Mutating a minibinder against N-(5'-phosphoribosyl)anthranilate isomerase

The target is N-(5'-phosphoribosyl)anthranilate isomerase from a Saprospiraceae bacterium.

Target sequence: MIIKVCGLKDNQNIQDIIGLDIDWIGYNFYKPSSRYISSIPFINKKNHQKIIGVFVNASESTILQKVKNYNLDYIQLHGDESPEFCKNIKESIPLIKVFRVDNLFDFKLTKEYEFCDYFLFDTASTQYGGSGQKFDWSILDELDINVPFLLSGGIGPDDLDDILKFSHPNFKGIDINSKFEVSPGLKDISLLNGFLKQLKNDQNYLSINQQR

Starting binder sequence: MSERIKEVLERDLNKFGFENLSEYKELKKQISDKELIEFIFLQFYDAMFDILEDYNLSSIFDEPEEEVKALYEYFFELLGKFLNAFFSGELDN

Predicted starting complex, target first:
């Protein structure tokens, strides 16, 4: 399972997160965000770890400049970016397209983006994005989603059972942020480490039981 | 190169440098001066693009080569002044 930690901006906090059992690191380049990263961090990431740049309706030139300067491995497009914009920029860098899910979300829209490397399904509304609410993941159970995807939006320490129970052929991981913070942009290392250890232990237990 | 661009860059790159000063002092204890200079360059370089974009001055990059060259020459002048002040101990206050 891919573990993505997003909303990182403080150099020491990023370095501490890199020491944990996580896969993807998210930098937010949306200036209105309290989690906006304003300077290149000095870090020594592990070889398997990926740096993800998060953008909302940014220009191609802004995106490509940040890709170069922050040495990004993926970009995550969290706004209203068109399929054509996404196709053009994917030629330069691997792409995660975010869909903000509510009760009215039309999943047919995802068909226009199937060229993306990953999808990320987040709880709808920028006004509620940091509110800590999950959408009902069961709406994905019957959907034919042909792109690897992550679940995001309000995932916290109490959601371990929901994570372990969720099953879809293309489900690849989770994106975690605000529910693991001391304050916006500063992750609680002890809380996150405890969650990661519990997630790993429970996955090993399920794996042993499936062998039987 | 316009006087507005020079004014904005001088003010806001200097502000950026001072805002990150304690990080640079801490890194100086941990990495070589060459590595630190390269890191400060990358930070200032990225900051220049953000500053120009914030003031809607990014069209300078679409200008003739002489204007873009003048921009980079001024950038390196500002960076050089900061680096000289930092490594001379002038910013230790």
């Amino acid at each position: 399972m891919i573990i993505k930690v997003c909303g990182l901006k403080d150099n020491q906090n990023i370095q501490d997160i890199i020491g944990l059992d996580i896969d993807w690191i998210g930098y937010n380049f949306y200036k209105p965000s309290s989690r906006y990263i304003s300077s290149i961090p000095f870090i020594n990431k592990k070889n398997h770890q990926k740096i993800i740049g998060v953008f909302v309706n940014a220009s191609e030139s802004t995106i490509l400049q940040k890709v170069k300067n922050y040495n990004l491995d993926y970009i995550q497009l969290h706004g209203d970016e068109s399929p054509e914009f996404c196709k053009n920029i994917k030629e330069s860098i691997p792409l995660i397209k975010v869909f903000r899910v509510d009760n009215l979300f039309d999943f047919k829209l995802t068909k226009e983006y199937e060229f993306c490397d990953y999808f990320l399904f987040d709880t709808a509304s920028t006004q509620y994005g940091g509110s800590g609410q999950k959408f009902d993941w069961s709406i994905l159970d019957e959907l034919d989603i042909n792109v690897p995807f992550l679940l995001s939006g309000g995932i916290g320490p109490d959601d371990l059972d929901d994570i372990l129970k969720f099953s879809h052929p293309n489900f690849k991981g989770i994106d975690i942020n605000s529910k693991f913070e001391v304050s916006p942009g500063l992750k609680d290392i002890s809380l996150l480490n405890g969650f990661l250890k519990q997630l790993k232990n429970d996955q090993n237990y399920l794996s042993i039981n499936q062998q039987r | 190169m316009s006087e507005r661009i020079k004014e904005v860059l001088e003010r806001d790159l200097n502000k950026f440098g001072f805002e990150n000063l304690s990080e640079y002092k801490e890194l100086k204890k941990q990495i070589s001066d060459k590595e630190l200079i390269e890191f400060i360059f990358l930070q200032f370089y990225d900051a220049m693009f953000d500053i120009l974009e914030d003031y809607n001055l990014s069209s300078i990059f679409d200008e003739p080569e002489e204007e873009v060259k003048a921009l980079y020459e001024y950038f390196f002048e500002l960076l050089g002044k900061f680096l000289n002040a930092f490594f001379s101990g002038e910013l230790d206050n």

Every structure and binding outcome here is computed, and none has been measured.

1. L27M/Y45F. In the starting binder, our reference, L27 on helix 1 rests against the target's loop residue F42, while Y45 on helix 2 only grazes the target's Q65 and N69. The binder with L27M/Y45F is predicted to be a much weaker hit than the reference. It cannot be placed reliably on the target, so there are no new contacts to read. Methionine is more flexible than leucine and phenylalanine lacks tyrosine's hydroxyl, but either change could be responsible.

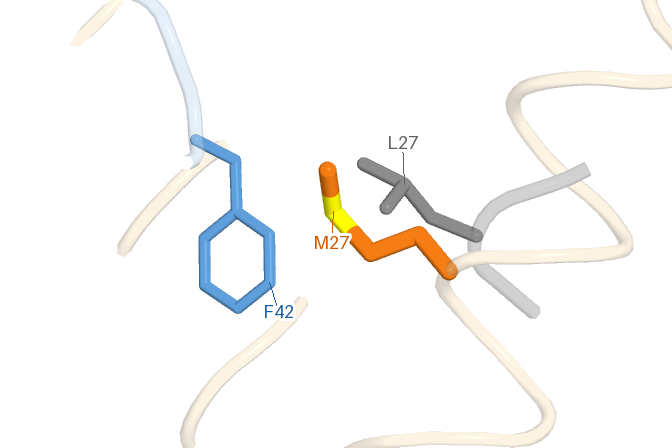
L27M beside the target's F42, with the old side chain in gray, the new one in orange and target residues in blue. These views use one predicted model apiece and draw its polar contacts as dashes; the discussion ignores those that don't recur across predictions.

2. F39M/D54Y. Both sit on helix 2, where F39 covers the target's I40, P41 and F42, and D54 forms a salt bridge with the target's K31. The predicted effect is unfavorable for binding. M39 keeps P41 and F42 but loses I40, Y54 finds no steady partner, and the binder's L27 comes away from F42. Small gains elsewhere do not compensate. Reduced hydrophobic coverage and the missing charge pair are both plausible costs.

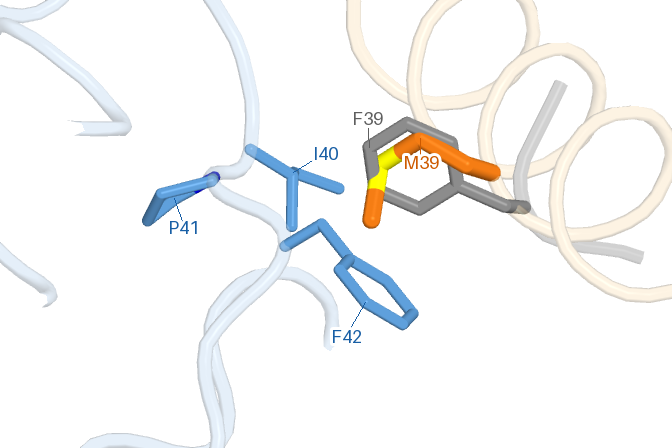
F39M with the target's I40, P41 and F42.

3. Q43M/F49W. On helix 2, Q43 hydrogen-bonds to the backbone of the target's I40, and F49 lies against the target's Q65. Bearing these mutations, the binder is expected to bind far less strongly. No dependable complex emerges. Methionine cannot replace the amide's hydrogen bond, and tryptophan adds bulk beside a polar surface, though this mutant cannot separate the two effects.

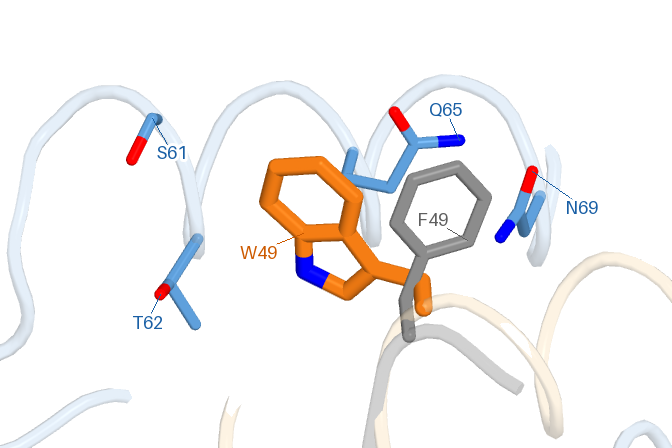
F49W with the target's S61, T62, Q65 and N69.

4. F49Q. The binder's F49 sets a nonpolar ring against Q65, on a target helix. With glutamine there, the binder is a stronger predicted hit. Q49 still leans on Q65 and adds a hydrogen bond to the target's N69. The binder's D46 and D50 gain hydrogen bonds involving Q65, although D46 loses its bond to the target's Y70. An amide probably suits this polar face because it can both donate and accept hydrogen bonds. This mutant becomes the reference.

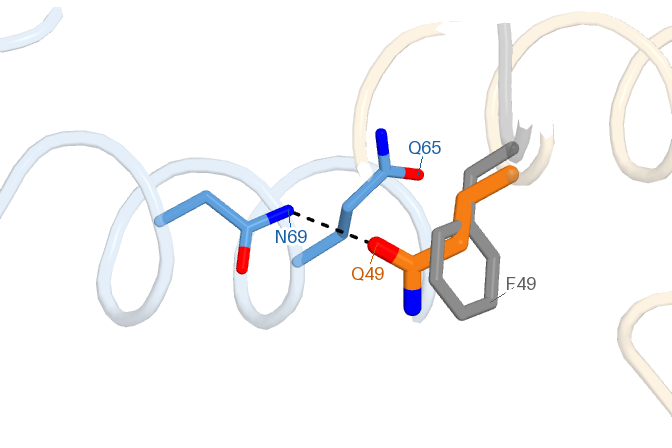
F49Q with the target's Q65 and N69.

5. N20G/D46L. N20, on helix 1, just brushes the target's S39. D46, on helix 2, touches the target's I40, hydrogen-bonds to its Q65 and N69, and forms a salt bridge with its K66. The modelled effect on binding is strongly unfavorable, and the binder's position becomes uncertain. Leucine can make none of aspartate's polar side-chain interactions, which is the likelier cause, but glycine may also loosen helix 1.

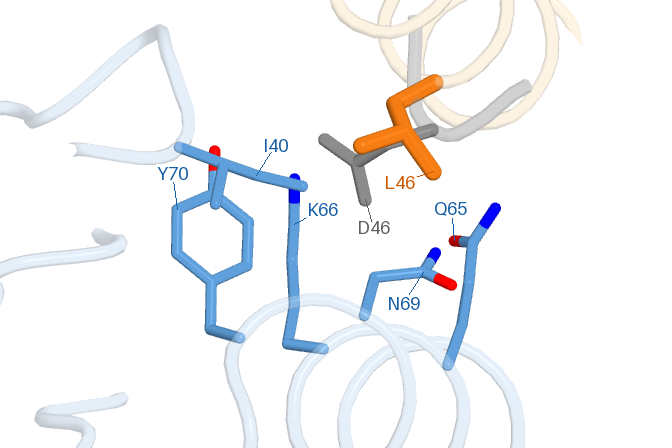
D46L with the target's I40, Q65, K66, N69 and Y70.

6. N20P/Q43S. The binder's N20 sits lightly against the target's S39, and Q43 reaches the backbone of the target's I40. Bearing N20P/Q43S, the binder is predicted to bind much less strongly. P20 has no lasting contact, and S43 only skims I40. Serine is probably too short to keep the hydrogen bond, and proline, lacking a backbone NH, tends to disrupt helices.

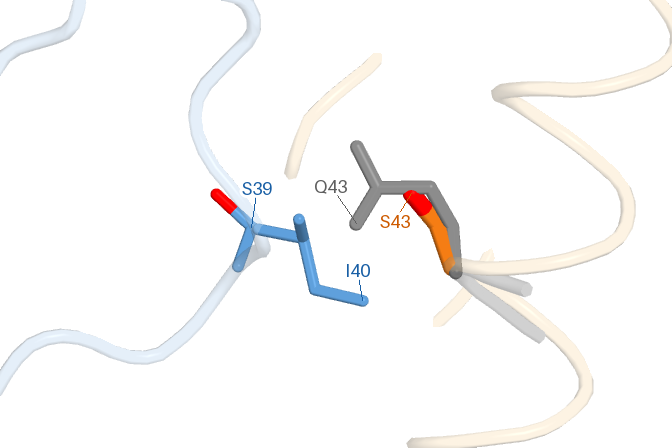
Q43S with the target's S39 and I40.

7. Q43W/D46N. The binder's Q43 bonds to the target's I40 backbone, and D46 ties together the target's Q65, K66 and N69. The mutant is computed to be a far weaker hit than the reference, with no trustworthy placement. Asparagine keeps aspartate's shape but not the charge that pairs with K66, while tryptophan puts a large ring where a slim amide fits. Either could account for the loss.

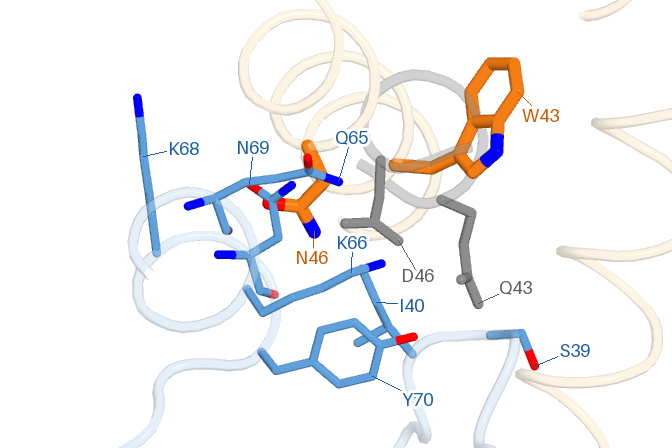
Q43W/D46N laid onto the reference's pose, with the target's S39, I40, Q65, K66, K68, N69 and Y70.

8. D46E. The binder's D46 sits among the target's I40, Q65, K66 and N69, and this mutation keeps its charge while adding a methylene. The predicted effect is highly unfavorable for binding. The model no longer settles on a complex. Since nothing else changes, we learn that a negative charge is not enough here. The carboxylate probably has to sit at aspartate's exact reach to meet its partners.

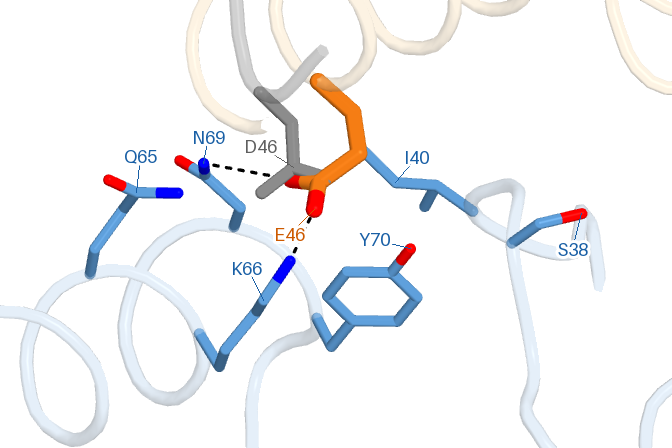
D46E with the target's S38, I40, Q65, K66, N69 and Y70.

9. L42N/Q43Y. These are neighbors on helix 2: L42 nestles against the target's I40 and N69, and Q43 bonds to the I40 backbone. Bearing both mutations, the binder is expected to bind far less strongly, and its docking is unresolved. Asparagine offers I40 little nonpolar surface, and tyrosine is unlikely to reproduce the amide's geometry, so the grip on I40 may suffer at both positions.

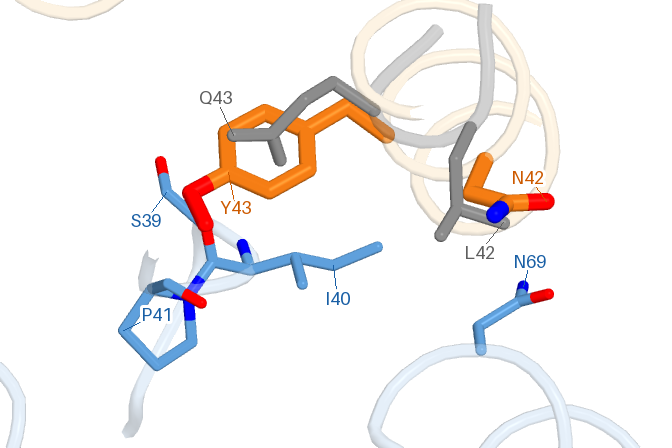
L42N/Q43Y with the target's S39, I40, P41 and N69.

10. L42Y. The binder's L42 contacts the target's I40 and N69. The binder with L42Y is a weaker predicted hit than the reference. Y42 makes only glancing contact with I40. The binder's D46 regains its bond to the target's Y70, but D46 and D50 lose their hydrogen bonds with the target's Q65. The ring seems to fit less well than compact leucine, disturbing the polar network next door.

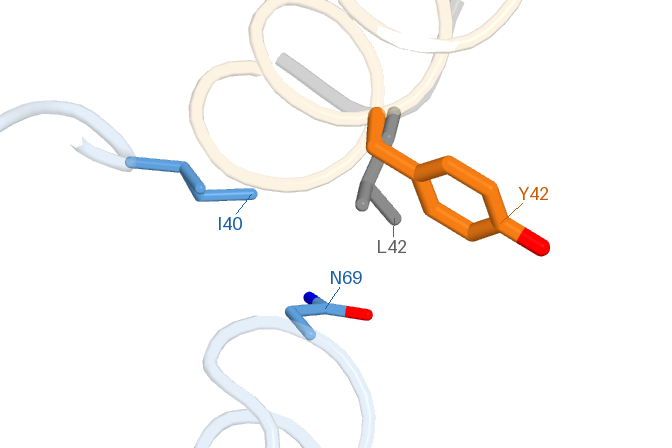
L42Y with the target's I40 and N69.

11. Q43N/D54E. The binder's Q43 bonds to the target's I40 backbone, and D54 pairs with the target's K31. The computed effect is favorable for binding. N43 keeps the hydrogen bond and also sits snugly against I40, E54 keeps the salt bridge, and the binder's E23 now touches the target's N11. The shorter amide may draw the loop closer, or the longer acid may reach K31 more easily; neither is tested alone. Both mutations join F49Q in the reference.

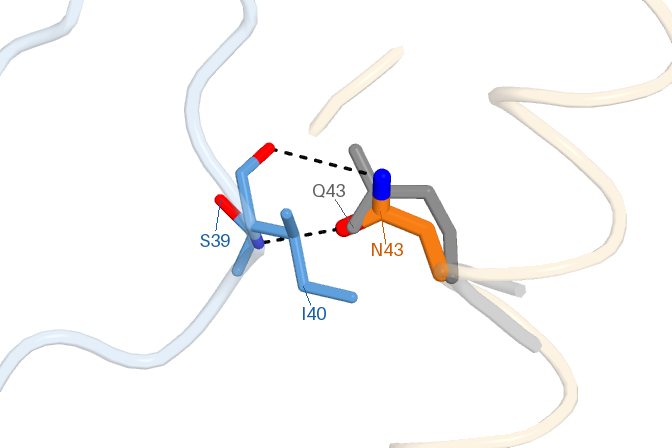
Q43N with the target's S39 and I40.

12. L27V. On helix 1, L27 leans on the target's F42. Bearing L27V, the binder is predicted to bind much less strongly. V27 has no steady contact, and more of the helix lets go: F16 and N20 lose the target's S39, and E23 loses the target's N11. In this sequence, the shorter valine apparently cannot keep helix 1 seated.

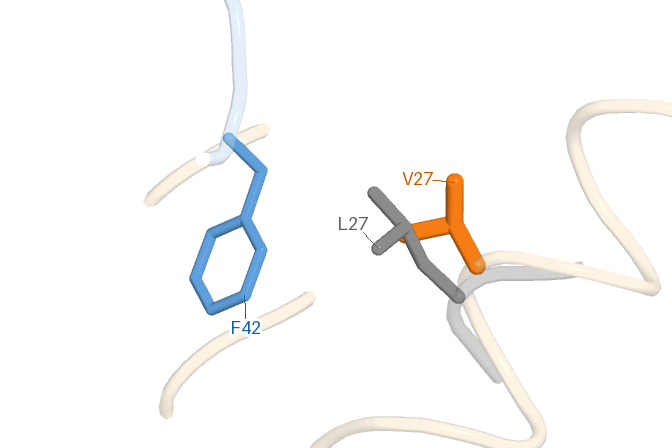
L27V with the target's F42.

13. E23L/L27V. In the reference, E23 on helix 1 touches the target's N11, and L27, a turn along, touches the target's F42. The binder with E23L/L27V is a stronger predicted hit. L23 lies against N11 and V27 reaches F42, although the binder's E53 loses hydrogen bonds to the target's S59 and S61. Comparison with mutant 12 shows that E23L makes the difference when valine is present. Leucine may seat the helix better than a charged side chain, bringing valine within range. E23L is not tested alone, so we cannot say whether valine adds anything. Both mutations enter the reference.

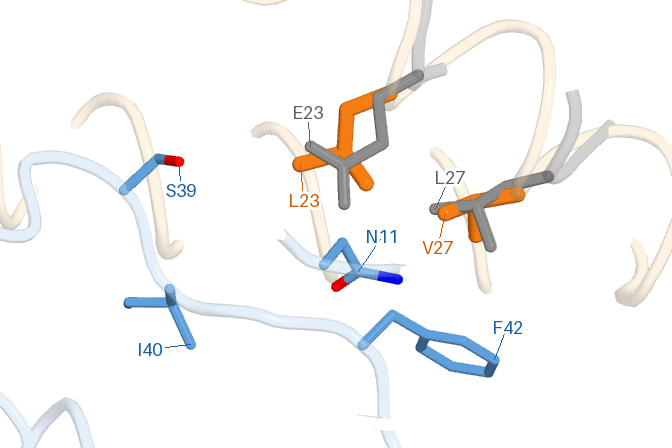
E23L/L27V with the target's N11, S39, I40 and F42.

14. K15E/D62N. Neither K15 on helix 1 nor D62 on helix 3 has a steady contact with the target. The predicted effect is about neutral for binding. E15 and N62 likewise stay clear of the target, which probably explains why their charge changes matter so little. The reference stays as it is.

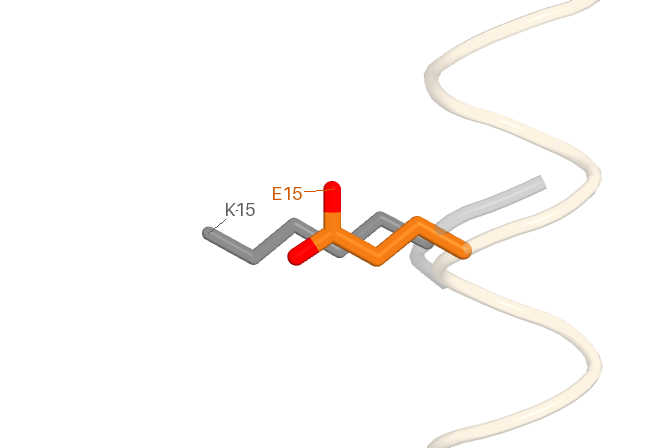
K15E, with no target residue close enough to be drawn.

15. D46L/D50Q. On helix 2, both aspartates form salt bridges with the target's K66 and hydrogen bonds with its Q65, and D46 also contacts its I40 and N69. Bearing D46L/D50Q, the binder is expected to bind far less strongly. L46 still touches I40 and N69, and Q50 hydrogen-bonds to the target's Y36 and K66, but the salt bridges are gone. The binder's F39 and N43 also stop pressing against I40, and L42 leaves N69. Neutral side chains seem a poor substitute for the acids around K66.

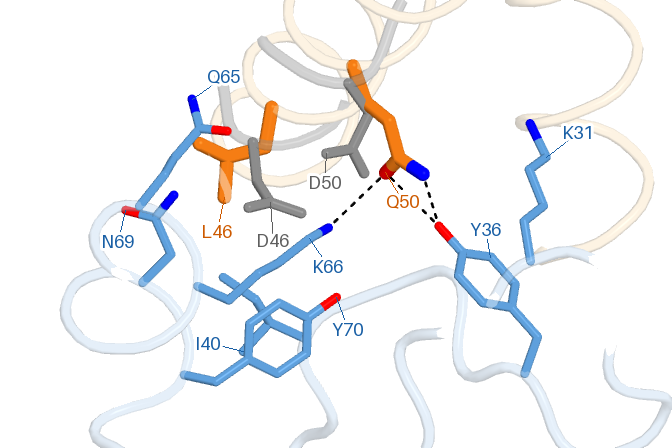
D46L/D50Q with the target's K31, Y36, I40, Q65, K66, N69 and Y70.

16. L23A/L42Q. The binder's L23 rests on the target's N11, and L42 on the target's I40 and N69. The mutant is modelled as a much weaker hit than the reference. A23 makes no sustained contact, Q42 hardly reaches I40, and the binder's D46 loses I40 too. Alanine is probably too small and glutamine too polar to replace leucine, though their shares of the loss are unknown.

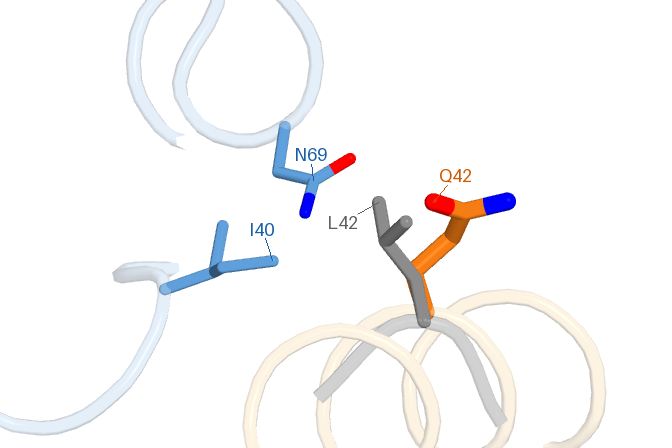
L42Q with the target's I40 and N69.

17. F39L/N43D. The binder's F39 spans the target's I40, P41 and F42, while N43 lies against I40 and bonds to its backbone. The predicted effect is strongly unfavorable for binding, and no reliable arrangement is found. Leucine offers less surface than phenylalanine, and aspartate, unlike asparagine, cannot donate a side-chain hydrogen bond to a backbone carbonyl. Either change could release the loop.

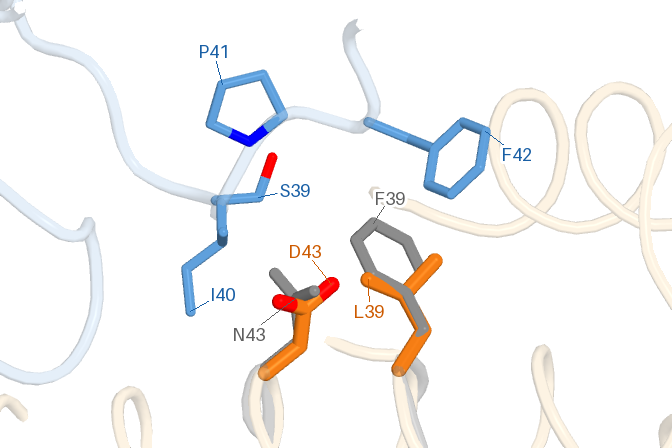
F39L/N43D laid onto the reference's pose, with the target's S39, I40, P41 and F42.

The best design overall is mutant 13, which carries E23L/L27V/Q43N/F49Q/D54E relative to the start. It is predicted to bind far better than the starting binder, and its interface is modelled with confidence.

Final binder sequence: MSERIKEVLERDLNKFGFENLSLYKEVKKQISDKELIEFIFLNFYDAMQDILEEYNLSSIFDEPEEEVKALYEYFFELLGKFLNAFFSGELDN

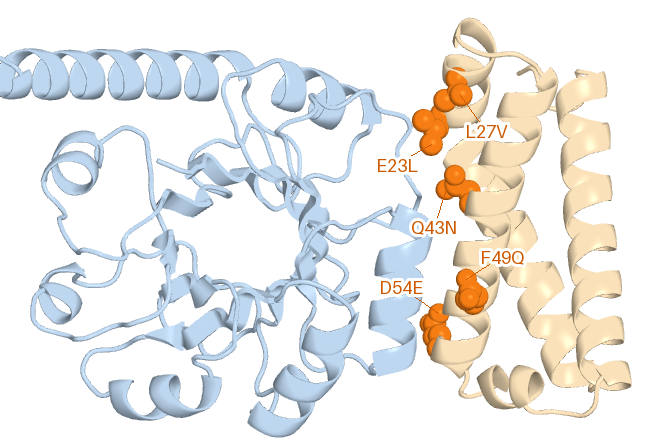
The whole final complex, with the target in pale blue, the binder in pale orange and side chains that differ from the start as orange spheres.

The predictions favor a binder that covers the target's I40–F42 loop with well-fitted nonpolar side chains. On the binder, that means phenylalanine at 39 and leucine at 42, with V27, Q30 and I31 also meeting the target's F42. Position 43 appears to need an amide that bonds to the I40 backbone, though every substitution there comes paired with another. Along helix 1, F16 and N20 meet the target's S39, and leucine at 23 meets its N11.

Against the target's Q65, K66 and N69, the predictions favor polar partners: aspartate specifically at binder position 46, glutamine rather than an aromatic ring at 49, and an acid at 50. Another acid at 54, glutamate in the final design, pairs with the target's K31.

They argue against lengthening the binder's D46, neutralizing the acids facing the target's K66, putting bulky or polar side chains at binder positions 42 or bulky ones at 43, and using valine at 27 while glutamate remains at 23.